Fitting a nanobody to ribosomal protein uL23

How can a binder cover greasy side chains while also satisfying the charges around them? This site on large ribosomal subunit protein uL23, from Leuconostoc mesenteroides subsp. mesenteroides, poses that problem: isoleucines and phenylalanines lie among acids and arginines, beside the C-terminal tail. Every structure and binding effect described here is computed, and none is measured.

Target sequence: MDARDIIRRPIITEASMAQTERKRYVFEVDTRATKPEIKKAIEEIFEVKVSGLNTANVRGKKKRQGRYVGYTRKLKKATVTLSKDSKDIQIFNEG

Starting nanobody: QVQLQESGGGLVQAGGSLRLSCAASGRIISIAIMGWYRQAPGKERELVATIILPDYIQYADSVRGRFTIARDNAKNTVYLQMNSLNPEDTAVYYCNARAKAEGATRYSNYWGQGTQVTVSS

Predicted structure:
Amino acid sequence: MDARDIIRRPIITEASMAQTERKRYVFEVDTRATKPEIKKAIEEIFEVKVSGLNTANVRGKKKRQGRYVGYTRKLKKATVTLSKDSKDIQIFNEG
Amino acid sequence: QVQLQESGGGLVQAGGSLRLSCAASGRIISIAIMGWYRQAPGKERELVATIILPDYIQYADSVRGRFTIARDNAKNTVYLQMNSLNPEDTAVYYCNARAKAEGATRYSNYWGQGTQVTVSS
């Protein structure tokens, strides 16, 4: 699985932006991706050094569309911690 | 194996606009990042704007609000619309792509030859 297929998108929220101060960056990743694969993919794409990695599966949220109730898609979040001497991953600051 | 071709540079008066383009060609498996850097005489090359997966955009503070980056995924082409130009924007502008070429095991950085942008007062 190619690095681009593993790393889906950065997750940008007030909470995730606050974590960047601690060299932590949150991404949506392929649900099948393993921690070693995610680490390698981040290091390859962004030219950084990863010192820590946590993943979590996030349940879909309940969603109403007219008479039907459905759920948003399940996703996998990866929180990537960079080494102290690594360059930062510049996350979207504004549009 | 991957070639980047810039175009659109030139001479423009302060307050004017230019549109740069950069097309990536060759045997490309995937592109993770495309964008623009610039280098003024006597200065180090600096980031101007990039598009990171999927369409996540970064701008240098000095160009925010004046420059707009866009990507045409079908053509592997990135554009930089530069408005409200001032003399401090004078530099050689380089296209960059972080890409994996056919036959390669890793992503590499590819650079264009550069296109000169000169903003006169």

Numbering runs sequentially along each chain, with no antibody scheme. Target residues are labelled as such, and all others belong to the nanobody, whose binding loops are CDR1, CDR2 and CDR3. Each variant is made from the incumbent, the best design so far, and compared with it.

1. Q: What does Gln58 to His do to affinity for the target? A: It raises predicted affinity. In CDR2, Gln58 hydrogen-bonds to the backbone of target Gln90. Histidine keeps that bond and also rests against target Gln90 and Ile91, so its flat ring probably adds useful contact with the tail. His58 is carried forward.

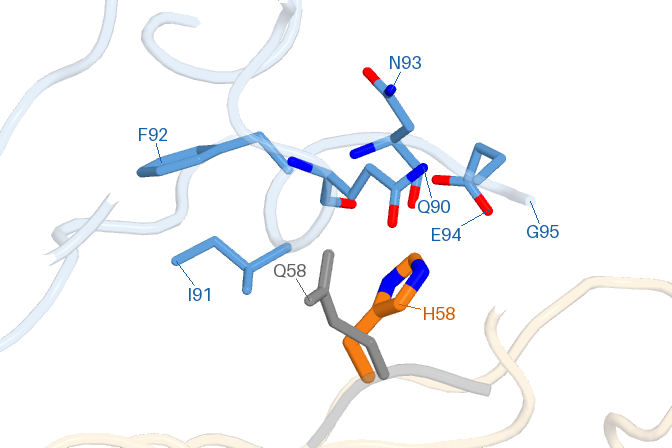
Gln58 to His beside target Gln90, Ile91 and Asn93, with the old side chain gray, the new one orange and target residues blue. These views use one predicted model apiece and draw its polar contacts as dashes; the text counts only contacts that most of the models share.

2. Q: Does the Tyr107 to His variant bind more tightly than the incumbent? A: No, it is predicted to bind far less tightly. Tyr107, in CDR3, hydrogen-bonds to target Asp2, lies against target Ala3 and Glu44, and bonds to that glutamate through its own backbone. The variant cannot be placed reliably on the target. Perhaps the smaller ring cannot span the same partners.

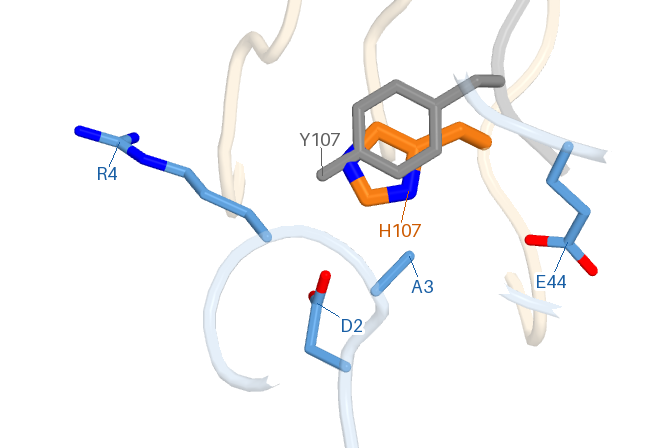
Tyr107 to His, with target Asp2, Ala3, Arg4 and Glu44.

3. Q: Is Tyr107 to Ile likely to strengthen binding? A: No, it is expected to weaken it greatly. Isoleucine offers neither a flat ring for target Ala3 and Glu44 nor a hydroxyl for target Asp2. No dependable binding arrangement emerges, which suggests that hydrophobic bulk alone is insufficient here.

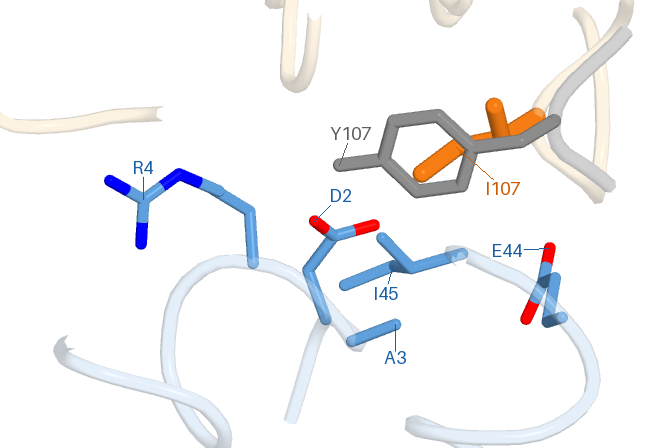
Tyr107 to Ile, laid onto the incumbent's pose near target Asp2, Ala3 and Glu44.

4. Q: Do Tyr56 to Phe and His58 to Lys together weaken or strengthen the nanobody's grip? A: They weaken the modelled grip. In CDR2, Phe56 covers target Pro10 and Ile12 just as tyrosine does. Lys58 still touches target Ile91, but trades the contacts with target Gln90 for a hydrogen bond to the backbone of target Asn93. That trade may be the cost, although this pair cannot separate the two mutations.

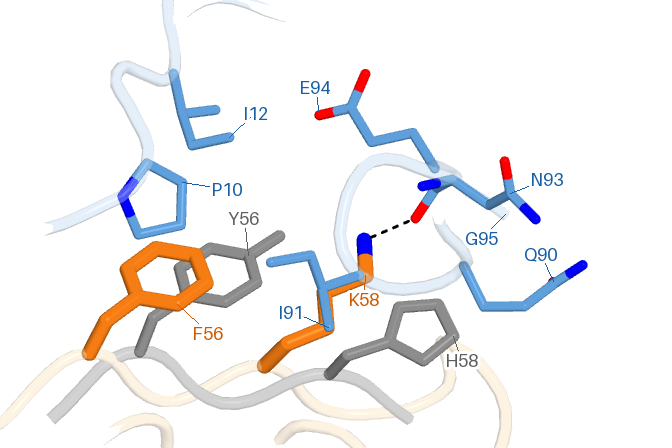
Tyr56 to Phe and His58 to Lys, with target Pro10, Ile12, Gln90, Ile91 and Asn93.

5. Q: Does Leu53 to Ile strengthen or weaken the complex? A: Neither, to judge by the prediction. Leu53, in CDR2, leans on target Arg4, while Ile53 meets the same residue through a backbone hydrogen bond. These similarly sized hydrophobic residues seem to serve about equally well, and the incumbent keeps leucine.

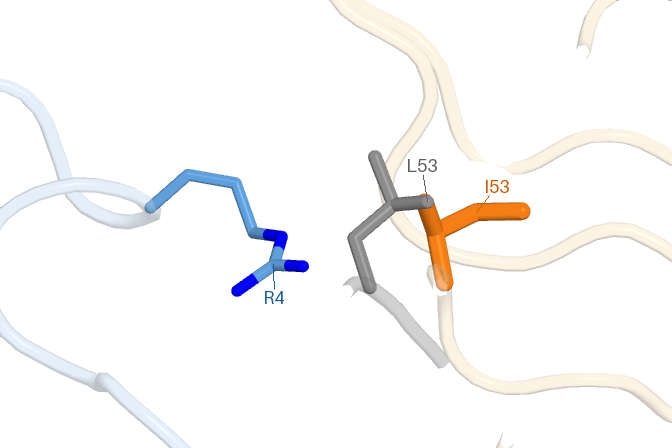
Leu53 to Ile beside target Arg4.

6. Q: What does His58 to Glu do to affinity? A: It reduces computed affinity. Histidine has its hydrogen bond to target Gln90 and lies against that residue and target Ile91, whereas the variant's placement is uncertain. A carboxylate has no ring and cannot donate a hydrogen bond, and either lack could matter.

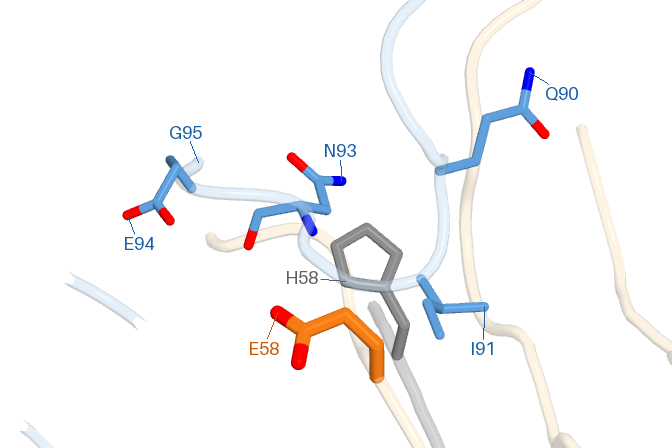
His58 to Glu, with target Gln90, Ile91, Asn93 and Glu94.

7. Q: Does the variant with Pro54 to Asp and Arg98 to Asn bind more tightly than the incumbent? A: No, far less tightly in the prediction. Pro54, in CDR2, touches target Arg9. Arg98, in CDR3, hydrogen-bonds to the backbone of target Glu44 and Ile45 and forms a salt bridge with target Glu47. The variant has no trustworthy pose. Short, neutral asparagine seems a poor substitute for arginine's reach and charge, but either mutation could be responsible.

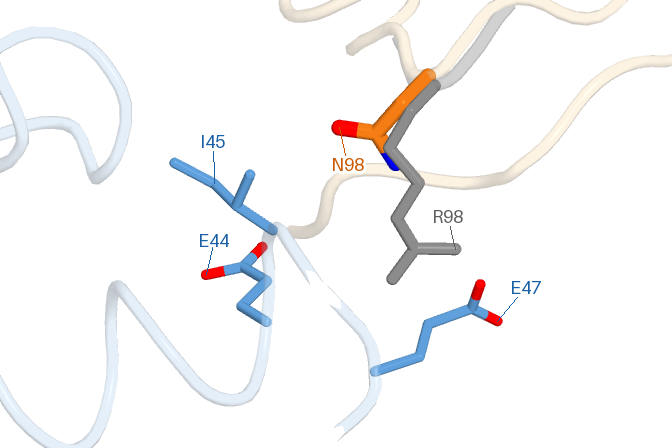
Arg98 to Asn, laid onto the incumbent's pose near target Glu44, Ile45 and Glu47.

8. Q: Is Tyr59 to Lys likely to strengthen binding? A: No, it is predicted to be about neutral. Tyr59, in CDR2, has no lasting contact with the target. Lys59 hydrogen-bonds to target Asn93, but through its backbone, which requires no particular side chain. The incumbent keeps tyrosine.

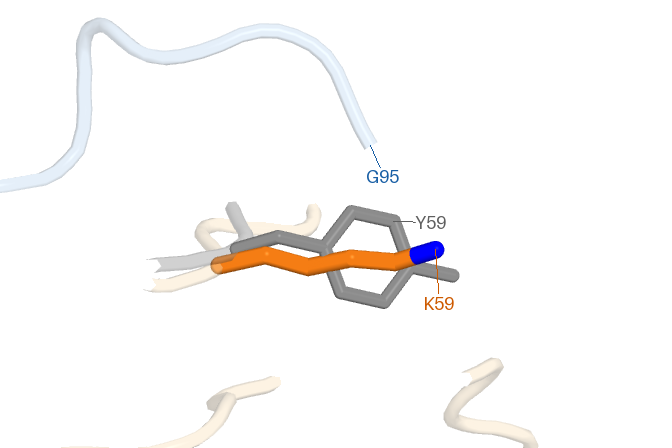
Tyr59 to Lys beside target Gly95.

9. Q: Does Ile57 to Pro weaken or strengthen the grip on the target? A: It greatly strengthens the predicted grip. Ile57, in CDR2, makes no consistent contact. Pro57 sits against target Phe92 and forms a backbone-to-backbone hydrogen bond with target Asn93, while Tyr59 now reaches target Gly95. Proline restricts backbone rotation, so it may hold the loop in a shape that suits the tail. Pro57 joins His58 in the incumbent.

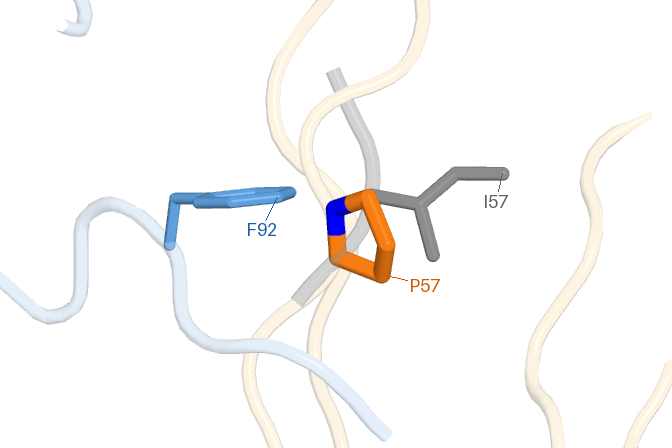
Ile57 to Pro beside target Phe92.

10. Q: Do Ser30 to Met and Tyr56 to His strengthen or weaken the complex? A: They weaken the computed complex severely. Ser30, in CDR1, touches target Arg4, and Tyr56 covers target Arg9, Pro10 and Ile12. The variant settles into no convincing position. Methionine might crowd its site, or histidine might be too small and polar for the patch, and the two effects cannot be told apart.

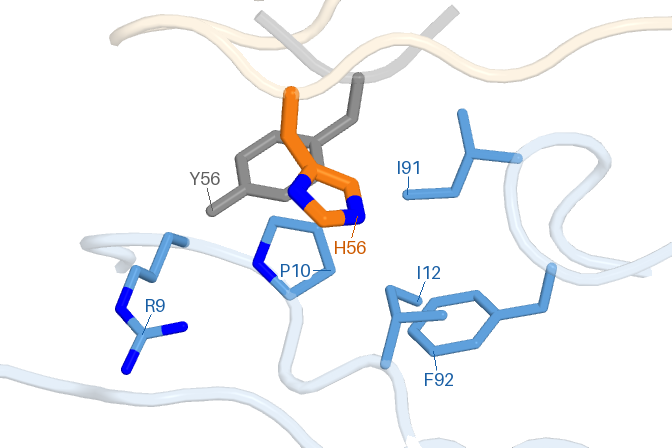
Tyr56 to His, with target Arg9, Pro10, Ile12, Ile91 and Phe92.

11. Q: What do Arg98 to Lys and Tyr107 to Lys do to affinity? A: They sharply reduce predicted affinity. The nanobody sits differently, and Lys98 keeps none of arginine's steady contacts. Lys107 loses tyrosine's bond to target Asp2, but takes over the salt bridge with target Glu47 and bonds to the backbone of target Glu44. Positive charge alone apparently cannot replace the original pair.

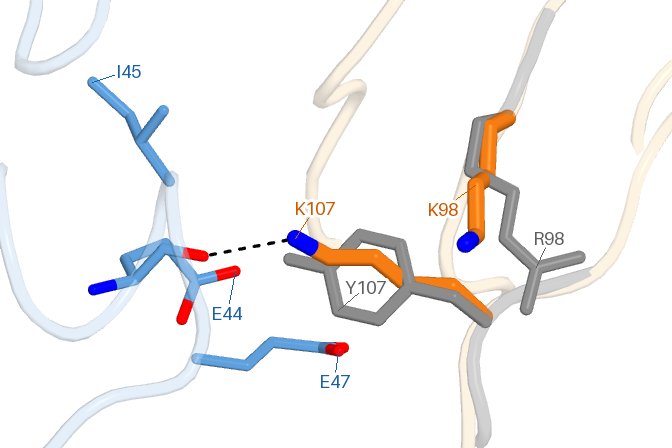
Arg98 to Lys and Tyr107 to Lys near target Glu44, Ile45 and Glu47, with the incumbent laid onto the variant's pose.

12. Q: Does the Tyr56 to Phe variant bind more tightly than the incumbent? A: No, it is expected to bind about as tightly. Both rings cover target Arg9, Pro10 and Ile12, so the hydroxyl seems dispensable. This points toward Lys58 as the trouble in variant 4, though the incumbent has since changed. Tyr56 stays.

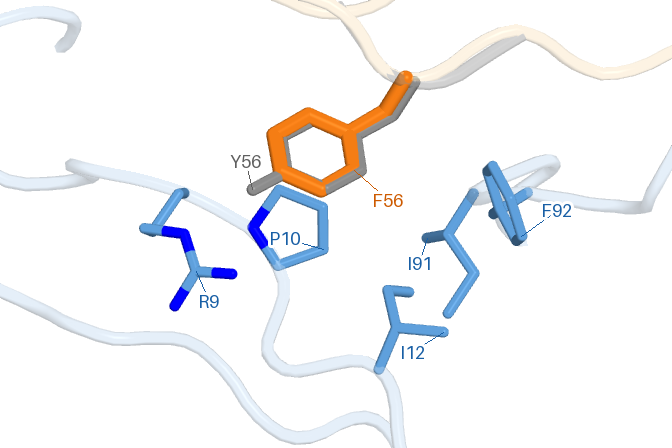
Tyr56 to Phe, with target Arg9, Pro10, Ile12, Ile91 and Phe92.

13. Q: Is His58 to Ile likely to strengthen binding? A: No, a large loss is predicted. In this incumbent, His58 both touches and hydrogen-bonds to target Gln90 and Asn93. Nonpolar isoleucine meets only target Ile91. Although Leu53 gains contact with target Ile7, Pro57 loses target Phe92 and Asn93, and Tyr59 loses target Gly95. Histidine thus appears to help position the tail for its neighbours.

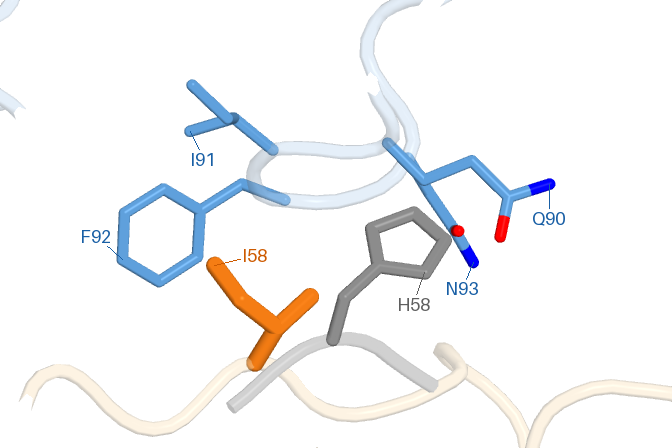
His58 to Ile, with target Gln90, Ile91, Phe92 and Asn93.

14. Q: Do Ala32 to Val and Tyr107 to Trp weaken or strengthen the grip? A: They greatly weaken the modelled grip. Ala32, in CDR1, rests on target Ile45, while Tyr107 links target Asp2 and Glu44. Both replacements are larger, and no reliable complex emerges. Crowding is plausible at either site, so neither mutation takes the blame alone.

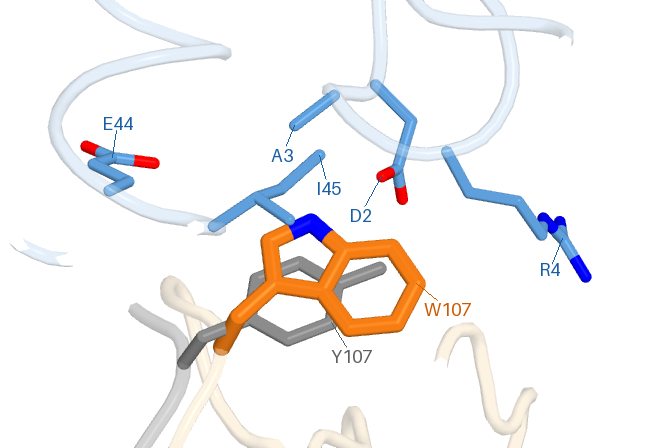
Tyr107 to Trp, with target Asp2, Ala3, Glu44 and Ile45.

15. Q: Does His58 to Lys, on its own, strengthen or weaken the complex? A: It weakens the predicted complex greatly. Histidine's bonds to target Gln90 and Asn93 give way to an arrangement too uncertain to read. Lysine can donate hydrogen bonds too, so this result, alongside glutamine, glutamate and isoleucine, suggests that the site prefers polar groups held in a compact ring.

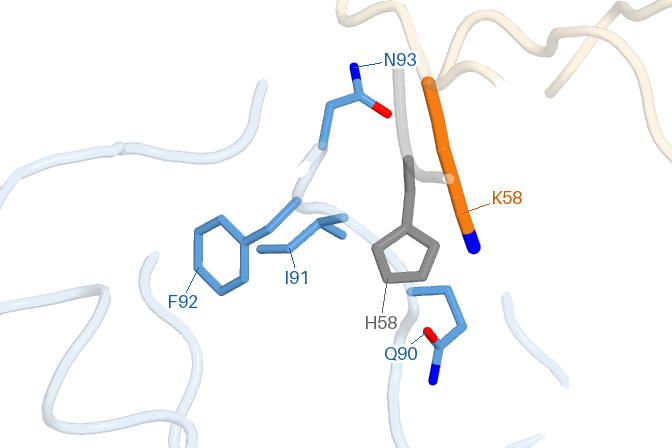
His58 to Lys, with target Gln90, Ile91, Phe92 and Asn93.

16. Q: What do Pro54 to Asp and Lys100 to Arg do to affinity? A: They raise computed affinity. Pro54 only grazes target Arg8 and Arg9, whereas Asp54 forms a salt bridge with target Arg4. In CDR3, Arg100 keeps lysine's salt bridge with target Asp2. Elsewhere, Ser30 gains a hydrogen bond to target Asp2, the Ile31 backbone gains one to target Arg4, and Leu53 meets target Arg9. Arg98 loses its bond to target Ile45, and Tyr107 its packing against target Glu44. The new charge pair may explain the gain, but neither mutation is isolated. Both are carried forward, and Asn98 becomes the likelier culprit in variant 7.

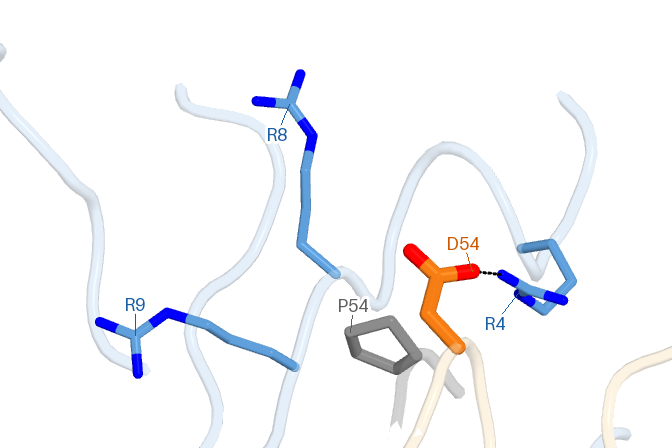
Pro54 to Asp, with target Arg4, Arg8 and Arg9.

17. Q: Does the Tyr107 to Arg variant bind more tightly than the incumbent? A: No, predicted binding is far weaker. Tyr107 lies against target Asp2 and Ala3 and hydrogen-bonds to target Asp2 and Glu44. Despite those nearby acids, the arginine variant finds no dependable fit. The shape of a hydroxyl-tipped ring probably matters more here than opposite charge.

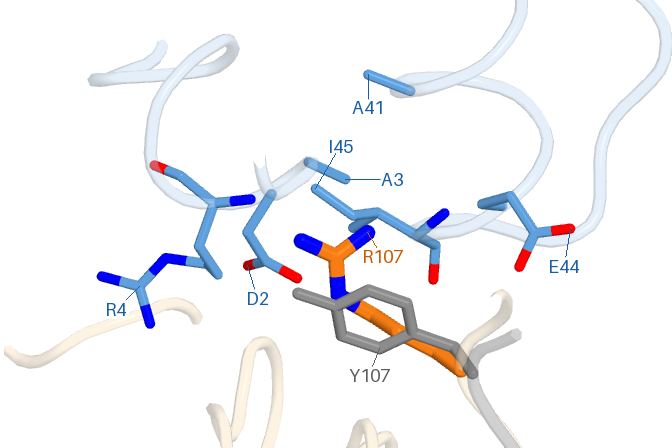
Tyr107 to Arg, laid onto the incumbent's pose near target Asp2, Ala3 and Glu44.

18. Q: Is Ile52 to Thr likely to strengthen binding? A: No, it is expected to weaken it severely. Ile52, in CDR2, nestles against target Phe46 and Ile91, while the variant cannot be positioned with confidence. Threonine is also branched, but smaller and polar, so it presumably covers this greasy patch poorly.

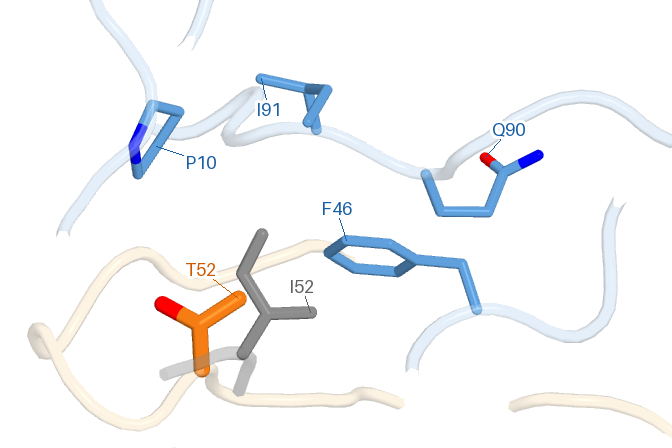
Ile52 to Thr, laid onto the incumbent's pose near target Pro10, Phe46 and Ile91.

The best design overall is variant 16, which carries Pro54 to Asp, Ile57 to Pro, Gln58 to His and Lys100 to Arg. It is predicted to bind far better than the starting nanobody, and its interface is modelled with confidence.

Final sequence: QVQLQESGGGLVQAGGSLRLSCAASGRIISIAIMGWYRQAPGKERELVATIILDDYPHYADSVRGRFTIARDNAKNTVYLQMNSLNPEDTAVYYCNARARAEGATRYSNYWGQGTQVTVSS

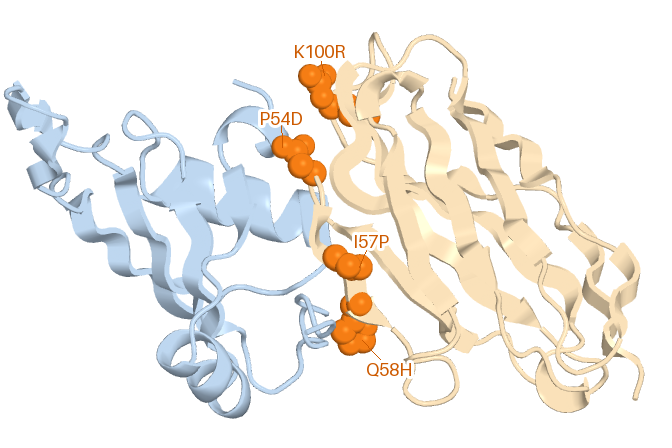
The whole final complex, with the target pale blue, the nanobody pale orange and the side chains that differ from the start as orange spheres.

What does this target want from a binder? The predictions favor hydrophobic cover from CDR2: Ile52 against target Phe46 and Ile91, and tyrosine or phenylalanine at position 56 over target Arg9, Pro10 and Ile12. Along the target's tail, they favor rigid Pro57 beside the polar ring of His58. In CDR3, they favor Tyr107 between target Asp2 and Glu44.

The preferred design also pairs Asp54 with target Arg4, Arg98 with target Glu47, and Arg100 with target Asp2, although the evidence for these charges comes only from double mutations. Isoleucine at position 53 and lysine at 59 make little difference where tried. The predictions argue against threonine at 52, against glutamate, lysine or isoleucine at 58, and against histidine, isoleucine or arginine at 107. At those positions, shape and chemistry apparently have to fit together.